# Nanobody mutations at the surface of a YdhG-like protein

The surface covered by this nanobody lay across strands and loops of a YdhG-like domain-containing protein from Microbacteriaceae. It combined aromatic rings and a methionine with several basic side chains and a short polar loop.

Target sequence: MTEIDDYIAAAPEATRERLTAVREVLLRCIPNGTEAFRYGMPAVMIDARHGLHYAHWKQHLALYPIYRGDETFEATVGPFRAKTDSVHFSHAQPLPLDVIELIATALAVRD

Starting nanobody: QVQLQESGGGLVQAGGSLRLSCAASGRTSSAEGYGWYRQAPGKEREFVATIIEGGFTDYADSVKGRFTISRDNAKNTVYLQMNSLKPEDTAVYYCAASVNYSGLFTDSAKGWSYWGQGTQVTVSS

Predicted structure:
């Protein structure tokens, strides 16, 4: 999708690889998902109104929204939660693709 | 207890402009996002615009390029600048706030936590 490609290309060089990795995990874990560009950020949608949006910021990548899961999910995802229902992944740390995969898989089966 | 209050509605000629304001107070002053919806007589309330943290915005296709949503964080006020108004823009305009992203991103009136009382906009031909 051209808007998503442009978004990633406009990111700081160090961030582009991280955004690409997020995109690839989301598409793999949400196989029936459709890419969209919403609220100024890329997303993978499971229906017309629900999906997972990702954005880069100066200090972190963020994913929105992060629904509440069971105890195991919250133990894994909780350390990354920010505000009410987002997660932040610091640029100063390796991108935890396993956590992102858990989030994407949880969304894919939520319907 | 009023937490969102709209103002700035009125009567305007087609091609004209209006600016709506929505003052947020209490819990809505720290909402994750704000939006404008509108409802014409006999129709469902429809999405117009939204603004979220960081200043990102989204618009209904019918208003893109004509309407601009903005926020003044110091005043806890959300604005809707409406230019090139058409008779089909005639409606009651409602301000809304969401305290979480899950409600905000649905683009559905049902996903919003707080609503104002509305302000009438009438565009004459």
């Amino acid at each position: 999708m051209t808007e998503i490609d442009d978004y990633i290309a406009a990111a700081p060089e160090a961030t582009r690889e991280r955004l690409t990795a997020v995109r690839e995990v989301l598409l793999r874990c949400i196989p029936n998902g459709t890419e969209a560009f919403r609220y100024g950020m890329p997303a993978v949608m499971i229906d017309a109104r629900h999906g997972l949006h990702y954005a880069h910021w100066k200090q972190h990548l963020a994913l929105y929204p992060i629904y509440r899961g069971d105890e195991t999910f919250e133990a894994t995802v909780g350390p990354f939660r920010a505000k009410t229902d987002s997660v932040h992944f610091s640029h100063a740390q390796p991108l935890p693709l396993d956590v992102i995969e858990l989030i994407a898989t949880a969304l894919a089966v939520r319907d | 207890q009023v937490q969102l209050q709209e103002s700035g509605g009125g009567l305007v000629q087609a091609g004209g402009s209006l600016r709506l304001s929505c003052a947020a107070s209490g819990r809505t002053s720290s909402a994750e996002g704000y939006g404008w919806y509108r409802q014409a007589p006999g129709k469902e309330r429809e999405f117009v615009a939204t603004i979220i943290e960081g200043g990102f915005t989204d618009y209904a296709d019918s208003v893109k390029g004509r309407f601009t949503i903005s926020r003044d964080n110091a005043k806890n006020t959300v604005y809707l600048q409406m230019n090139s108004l058409k008779p089909e823009d005639t409606a009651v305009y409602y301000c809304a706030a969401s305290v979480n992203y899950s409600g905000l991103f649905t683009d559905s009136a049902k996903g919003w936590s707080y609503w104002g009382q509305g302000t009438q906009v009438t565009v004459s031909s």

Residues are numbered sequentially along each chain, without an antibody numbering scheme. At the start, the nanobody's third binding loop, CDR3, reached from the target's R38, Y39 and R49 across Y64 to the polar K83–S86 loop. CDR2 met target Y39, G40, W57 and K83, and CDR1 also touched K83.

All structures and effects on binding were computed, not measured. Each mutant was compared with the reference, meaning the best design up to that point.

## 1. D107G

The CDR3 mutation D107G was predicted to be very helpful. The aspartate had formed a salt bridge with target R38 and a hydrogen bond with Y39, whereas glycine only grazed Y39 and R49. Binder T106 gained packing against target R49, while binder T50 and D58 lost theirs against Y39, as did F56 against W57.

These contacts did not readily explain the gain. The aspartate may have cost more in crowding or desolvation than its bonds repaid. The mutant became the reference.

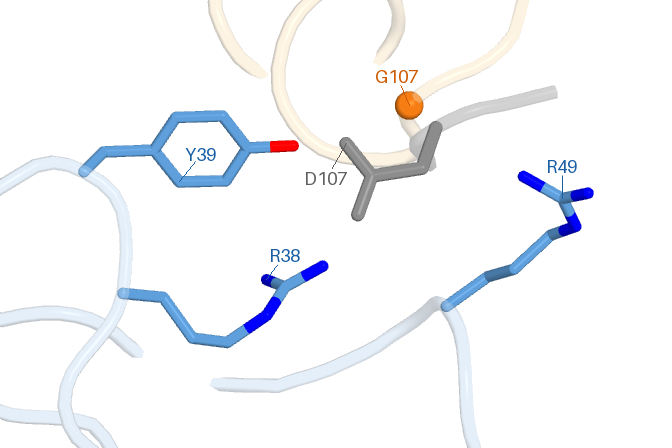
D107G with target R38, Y39 and R49, showing the old side chain in gray, the new residue in orange and the target residues in blue. The close-ups each come from a single predicted structure, whose polar contacts are dashed; some don't hold up in repeat predictions, and the text doesn't count them.

## 2. E53N

In CDR2, E53N was predicted to be harmful. Glutamate had made a salt bridge with target K83, but the shorter, neutral asparagine merely brushed target W57. Loss of the charge pair was the likely cost, and E53 was retained.

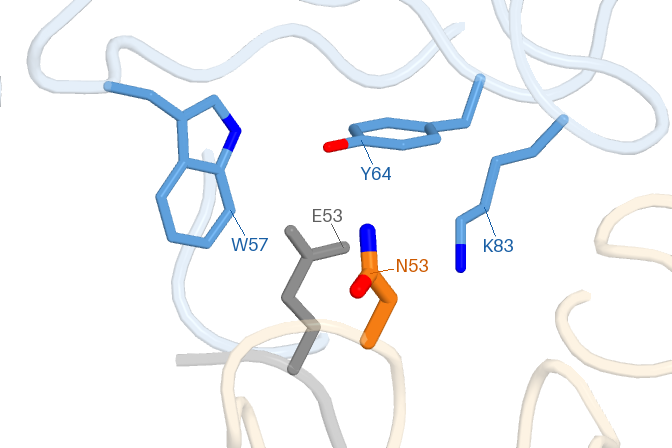
E53N beside target W57, Y64 and K83.

## 3. T106D

T106D, in CDR3, was predicted to be damaging. Like threonine, aspartate lay against target R49 and made a backbone hydrogen bond to it. It added packing with target H50 and a hydrogen bond to Y67. Elsewhere, binder F47 met target R49, and binder D58 gained a salt bridge to R38 and contact with Y39. The cost of stripping water from a carboxylate may have outweighed these additions. Threonine stayed.

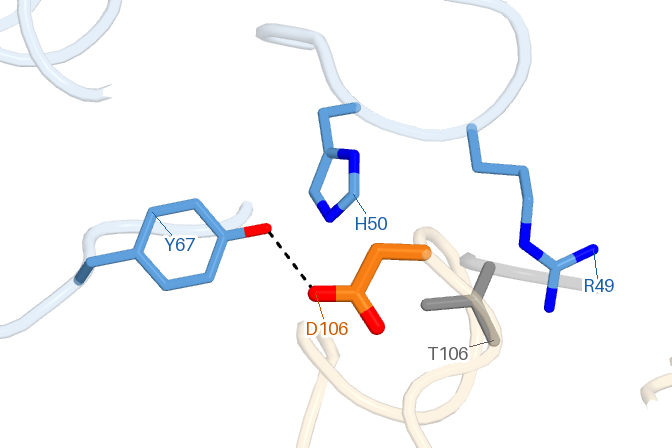
T106D with target R49, H50 and Y67.

## 4. Y101F

Removing a hydroxyl from CDR3 with Y101F was predicted to be very harmful. Tyrosine had rested against target Y64 and P65 and made a backbone hydrogen bond to D85. Phenylalanine preserved all but the P65 contact. So small a difference hardly explained the penalty, although the hydroxyl may have helped to seat the ring. The mutation was dropped.

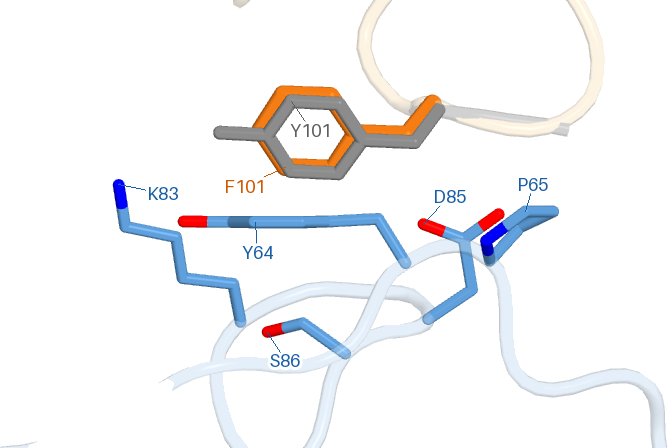
Y101F among target Y64, P65, K83, D85 and S86.

## 5. E32Y

The prediction for E32Y, in CDR1, was that it would be harmful. Glutamate had only skimmed target K83 and T84, and tyrosine packed against K83. Binder D58 gained contact with target Y39, but in CDR3, N100 lost its packing against target T84 and T106 against R49. Accommodating the large ring may have disturbed the fit elsewhere, and the reference was unchanged.

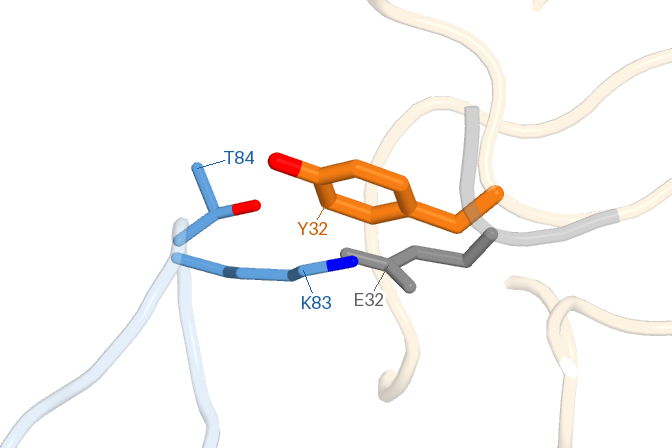
E32Y next to target K83 and T84.

## 6. G54I

G54I, in CDR2, was predicted to be highly advantageous. Where glycine had scarcely reached target W57, isoleucine nestled against M41, W57 and Y64. Binder F105 also gained contact with target M41, and binder S108 with R49.

A methionine and two aromatic rings offer a largely nonpolar surface, and covering it with a branched hydrocarbon probably accounted for the gain. The new reference carried both D107G and G54I.

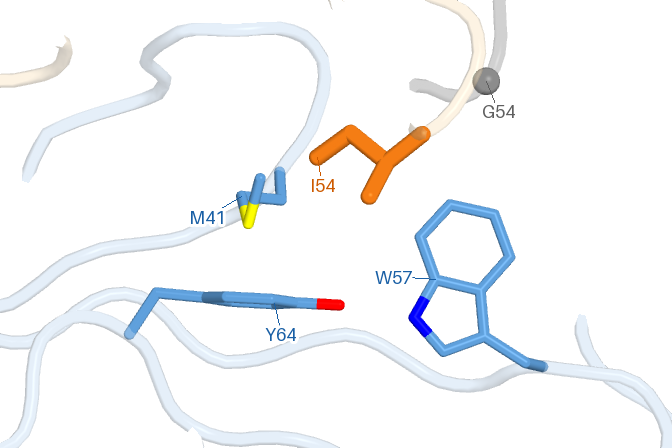
G54I with target M41, W57 and Y64.

## 7. E32I

Back in CDR1, E32I was predicted to be helpful. Isoleucine replaced the glutamate's glancing contacts with packing against target K83. That lysine also gained a backbone hydrogen bond from binder S29 and packing from binder E53. Binder V99 and F105 lost backbone hydrogen bonds to target T84 and Y39, respectively, and binder S108 lost its packing against R49.

Lysine has a hydrocarbon stem beneath its charged tip, and compact isoleucine may have fitted that stem better than the bulkier tyrosine had. E32I joined the reference.

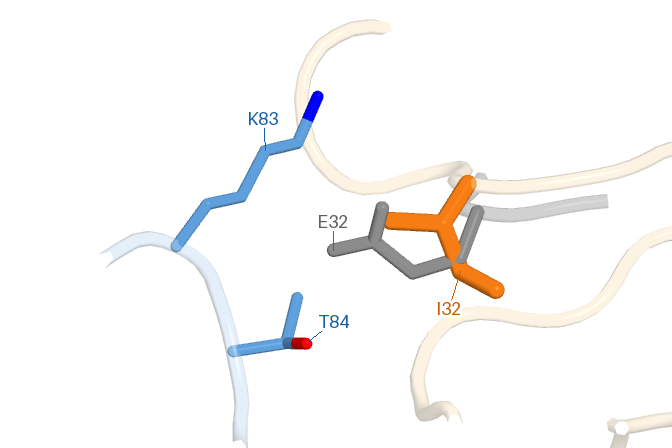
E32I beside target K83 and T84.

## 8. S29E

The CDR1 mutation S29E was predicted to be harmless, with no clear benefit. Serine and glutamate both made a backbone hydrogen bond to target K83, and the added charge formed no salt bridge. A main-chain interaction can survive a change of side chain, which probably explained the tolerance. The reference kept S29.

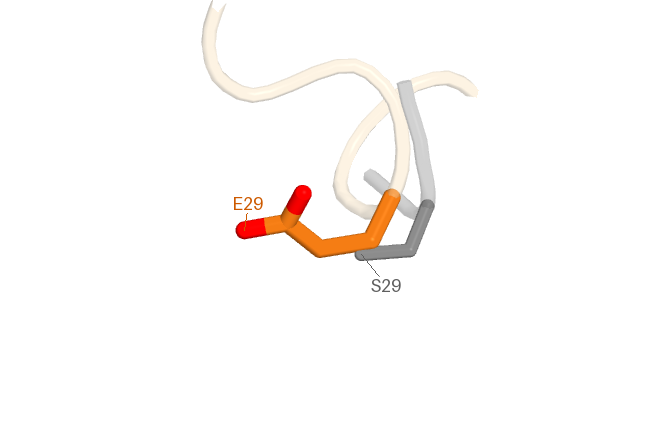
Close-up of S29E in the binder.

## 9. S102R

S102R, in CDR3, was predicted to be tolerated, leaving the design about level with the reference. Both residues lay against target P65 and Y67 and made a backbone hydrogen bond to D85. Arginine replaced the serine's additional hydrogen bond to D85 with a salt bridge. Target T84 gained a backbone hydrogen bond from binder V99 and packing from Y101. One polar interaction apparently stood in for another, and serine was retained.

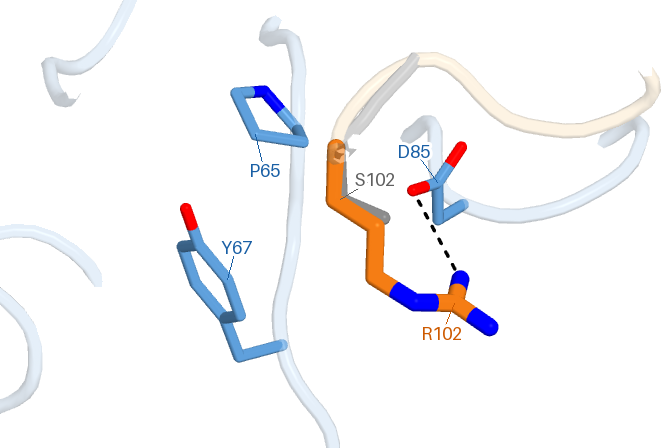
S102R with target P65, Y67 and D85.

## 10. S30F

Placing a ring in CDR1 with S30F was predicted to be harmless but to change little. Phenylalanine, like serine, made only marginal contact with target K83 and T84. The larger side chain seemed to find no surface to cover, and it was not carried forward.

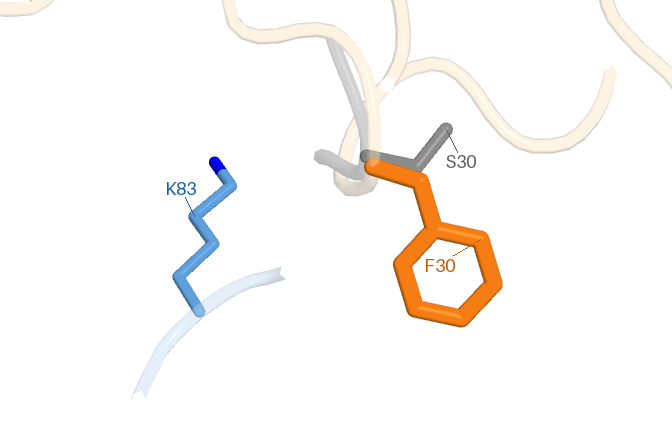
S30F near target K83.

## 11. G55E

In CDR2, G55E was predicted to be damaging. Neither residue made lasting contact with the target, and binder F105 actually regained a backbone hydrogen bond to target Y39, so the contacts did not explain the result. Glycine permits backbone angles that other residues resist, and the loop may have needed that freedom. G55 remained.

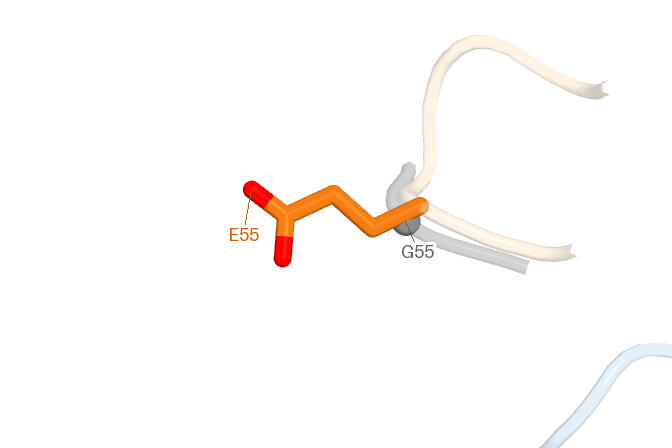
Close-up of G55E in the binder.

## 12. Y101I

The CDR3 mutation Y101I was predicted to be severely damaging. In the reference, tyrosine packed against target Y64, P65 and S86 and made a backbone hydrogen bond to D85. With isoleucine, the nanobody could not be placed reliably on the target, so no new contacts could be assigned. A branched side chain was presumably a poor substitute for the flat, polar-tipped ring, which was kept.

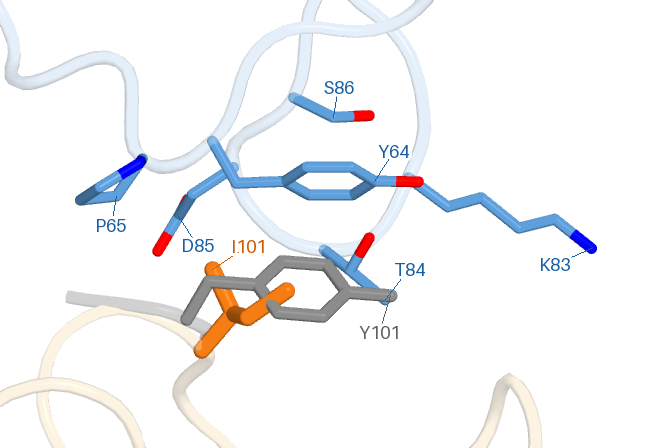
Y101I with target Y64, P65 and the K83–S86 loop.

## 13. I32N

I32N, in CDR1, was predicted to be harmful. Isoleucine had lain against target K83, whereas asparagine touched and hydrogen-bonded to T84. Binder E53 also lost its packing against K83, and binder L104 lost a backbone hydrogen bond to target Y39. A compact nonpolar contact with the lysine appeared to be worth more than a polar bond to its neighbour, and I32 stayed.

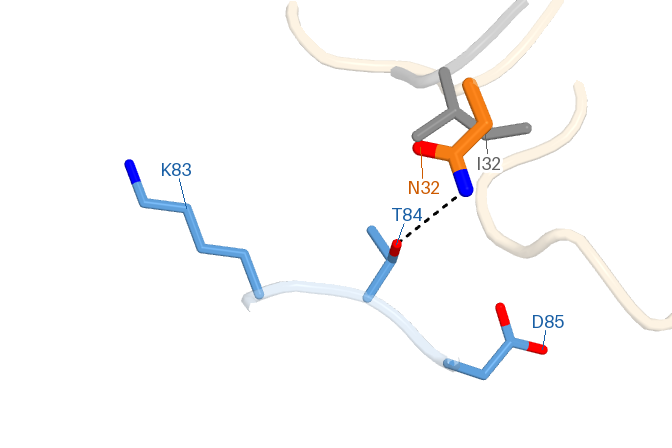
I32N beside target K83, T84 and D85.

## 14. Y101S

Shortening the CDR3 tyrosine with Y101S was predicted to be very harmful. The ring that had met target Y64, P65 and S86 was gone, and the modelled complex was too uncertain to interpret. Serine offered a hydroxyl without a ring, and phenylalanine a ring without a hydroxyl, so the site seemed to need both. Y101 was retained.

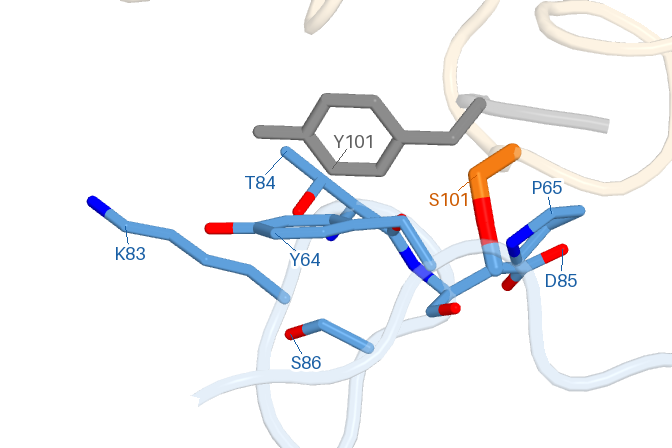
Y101S with target Y64, P65 and the K83–S86 loop.

## 15. G107Y

G107Y, in CDR3, was predicted to be damaging. Glycine had hardly touched target Y39 and R49, while tyrosine made backbone hydrogen bonds to both and leaned against Y39. However, binder I54 lost its packing against target Y64, as did binder T106 against R49. Together with the aspartate result, this suggested that the position needed space or flexibility more than direct contacts. Glycine was kept.

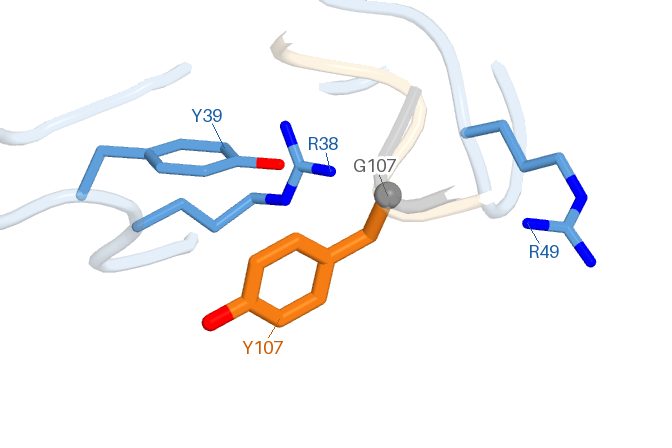
G107Y near target R38, Y39 and R49.

## 16. V99S

The CDR3 mutation V99S was predicted to be tolerated, with essentially no change. Valine and serine each only grazed target T84. The side chain probably contributed little to the interface, so making it smaller and polar cost little. The reference kept valine.

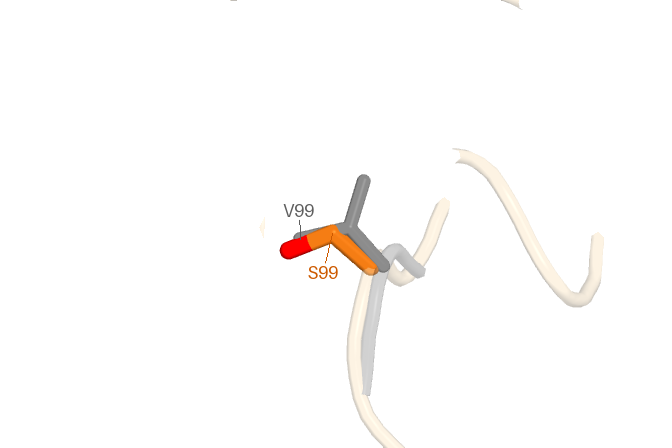
Close-up of V99S in the binder.

## 17. N100T

One residue further along CDR3, N100T was predicted to be harmless, though no improvement. Asparagine and threonine both sat at the fringe of target T84 and D85. Exchanging two small polar residues at such a loose contact apparently mattered little, and N100 remained.

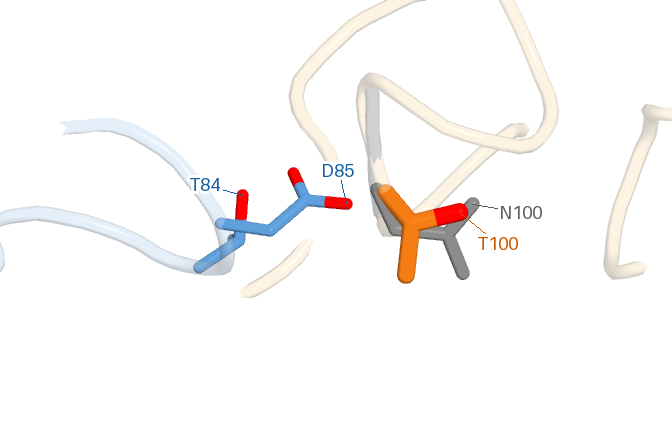
N100T next to target T84 and D85.

## 18. T106E

T106E, in CDR3, was predicted to be harmful. Glutamate kept the threonine's backbone hydrogen bond to target R49 but gave up packing there, instead touching H50 and hydrogen-bonding to Y67. Binder L104 lost its backbone hydrogen bond to target Y39. Both acidic residues had thus fared worse than threonine, suggesting that a carboxylate suited this site poorly despite the nearby arginine. The mutation was not adopted.

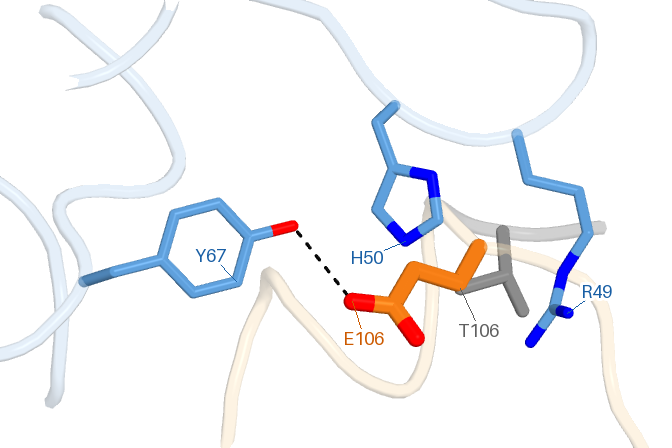
T106E with target R49, H50 and Y67.

## The best design and what the target favored

The best design carried E32I, G54I and D107G. It was predicted to bind far better than the starting nanobody, and its interface was modelled with confidence.

Final nanobody: QVQLQESGGGLVQAGGSLRLSCAASGRTSSAIGYGWYRQAPGKEREFVATIIEIGFTDYADSVKGRFTISRDNAKNTVYLQMNSLKPEDTAVYYCAASVNYSGLFTGSAKGWSYWGQGTQVTVSS

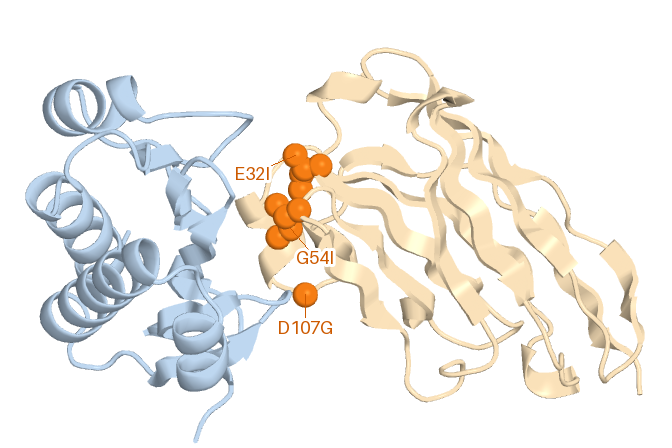
The final complex, with the target in pale blue, the binder in pale orange and the side chains that differ from the start as orange spheres.

In CDR3, the predictions favored tyrosine at 101, set against target Y64, P65 and S86. Binder 102 accepted serine or arginine as a partner for target D85, neutral threonine suited 106 beside target R49, and glycine was preferred at 107. Binder F105 spanned target Y39, M41, H53 and Y64, while I52, F56 and L104 of the binder also met Y39, although none of these four was varied.

In the other loops, the predictions favored a branched nonpolar side chain at binder 54 to cover target W57 and Y64. Target K83 was best served by a compact nonpolar residue at binder 32 together with a salt bridge from E53. Binder positions 29, 30, 99 and 100 each tolerated the one alternative tried.

The predictions argued against replacing binder Y101, removing the charge pair at 53, or placing acidic residues at 55, 106 or 107. They also disfavored tyrosine at 32 or 107 and asparagine at 32, even though each made new contacts with the target.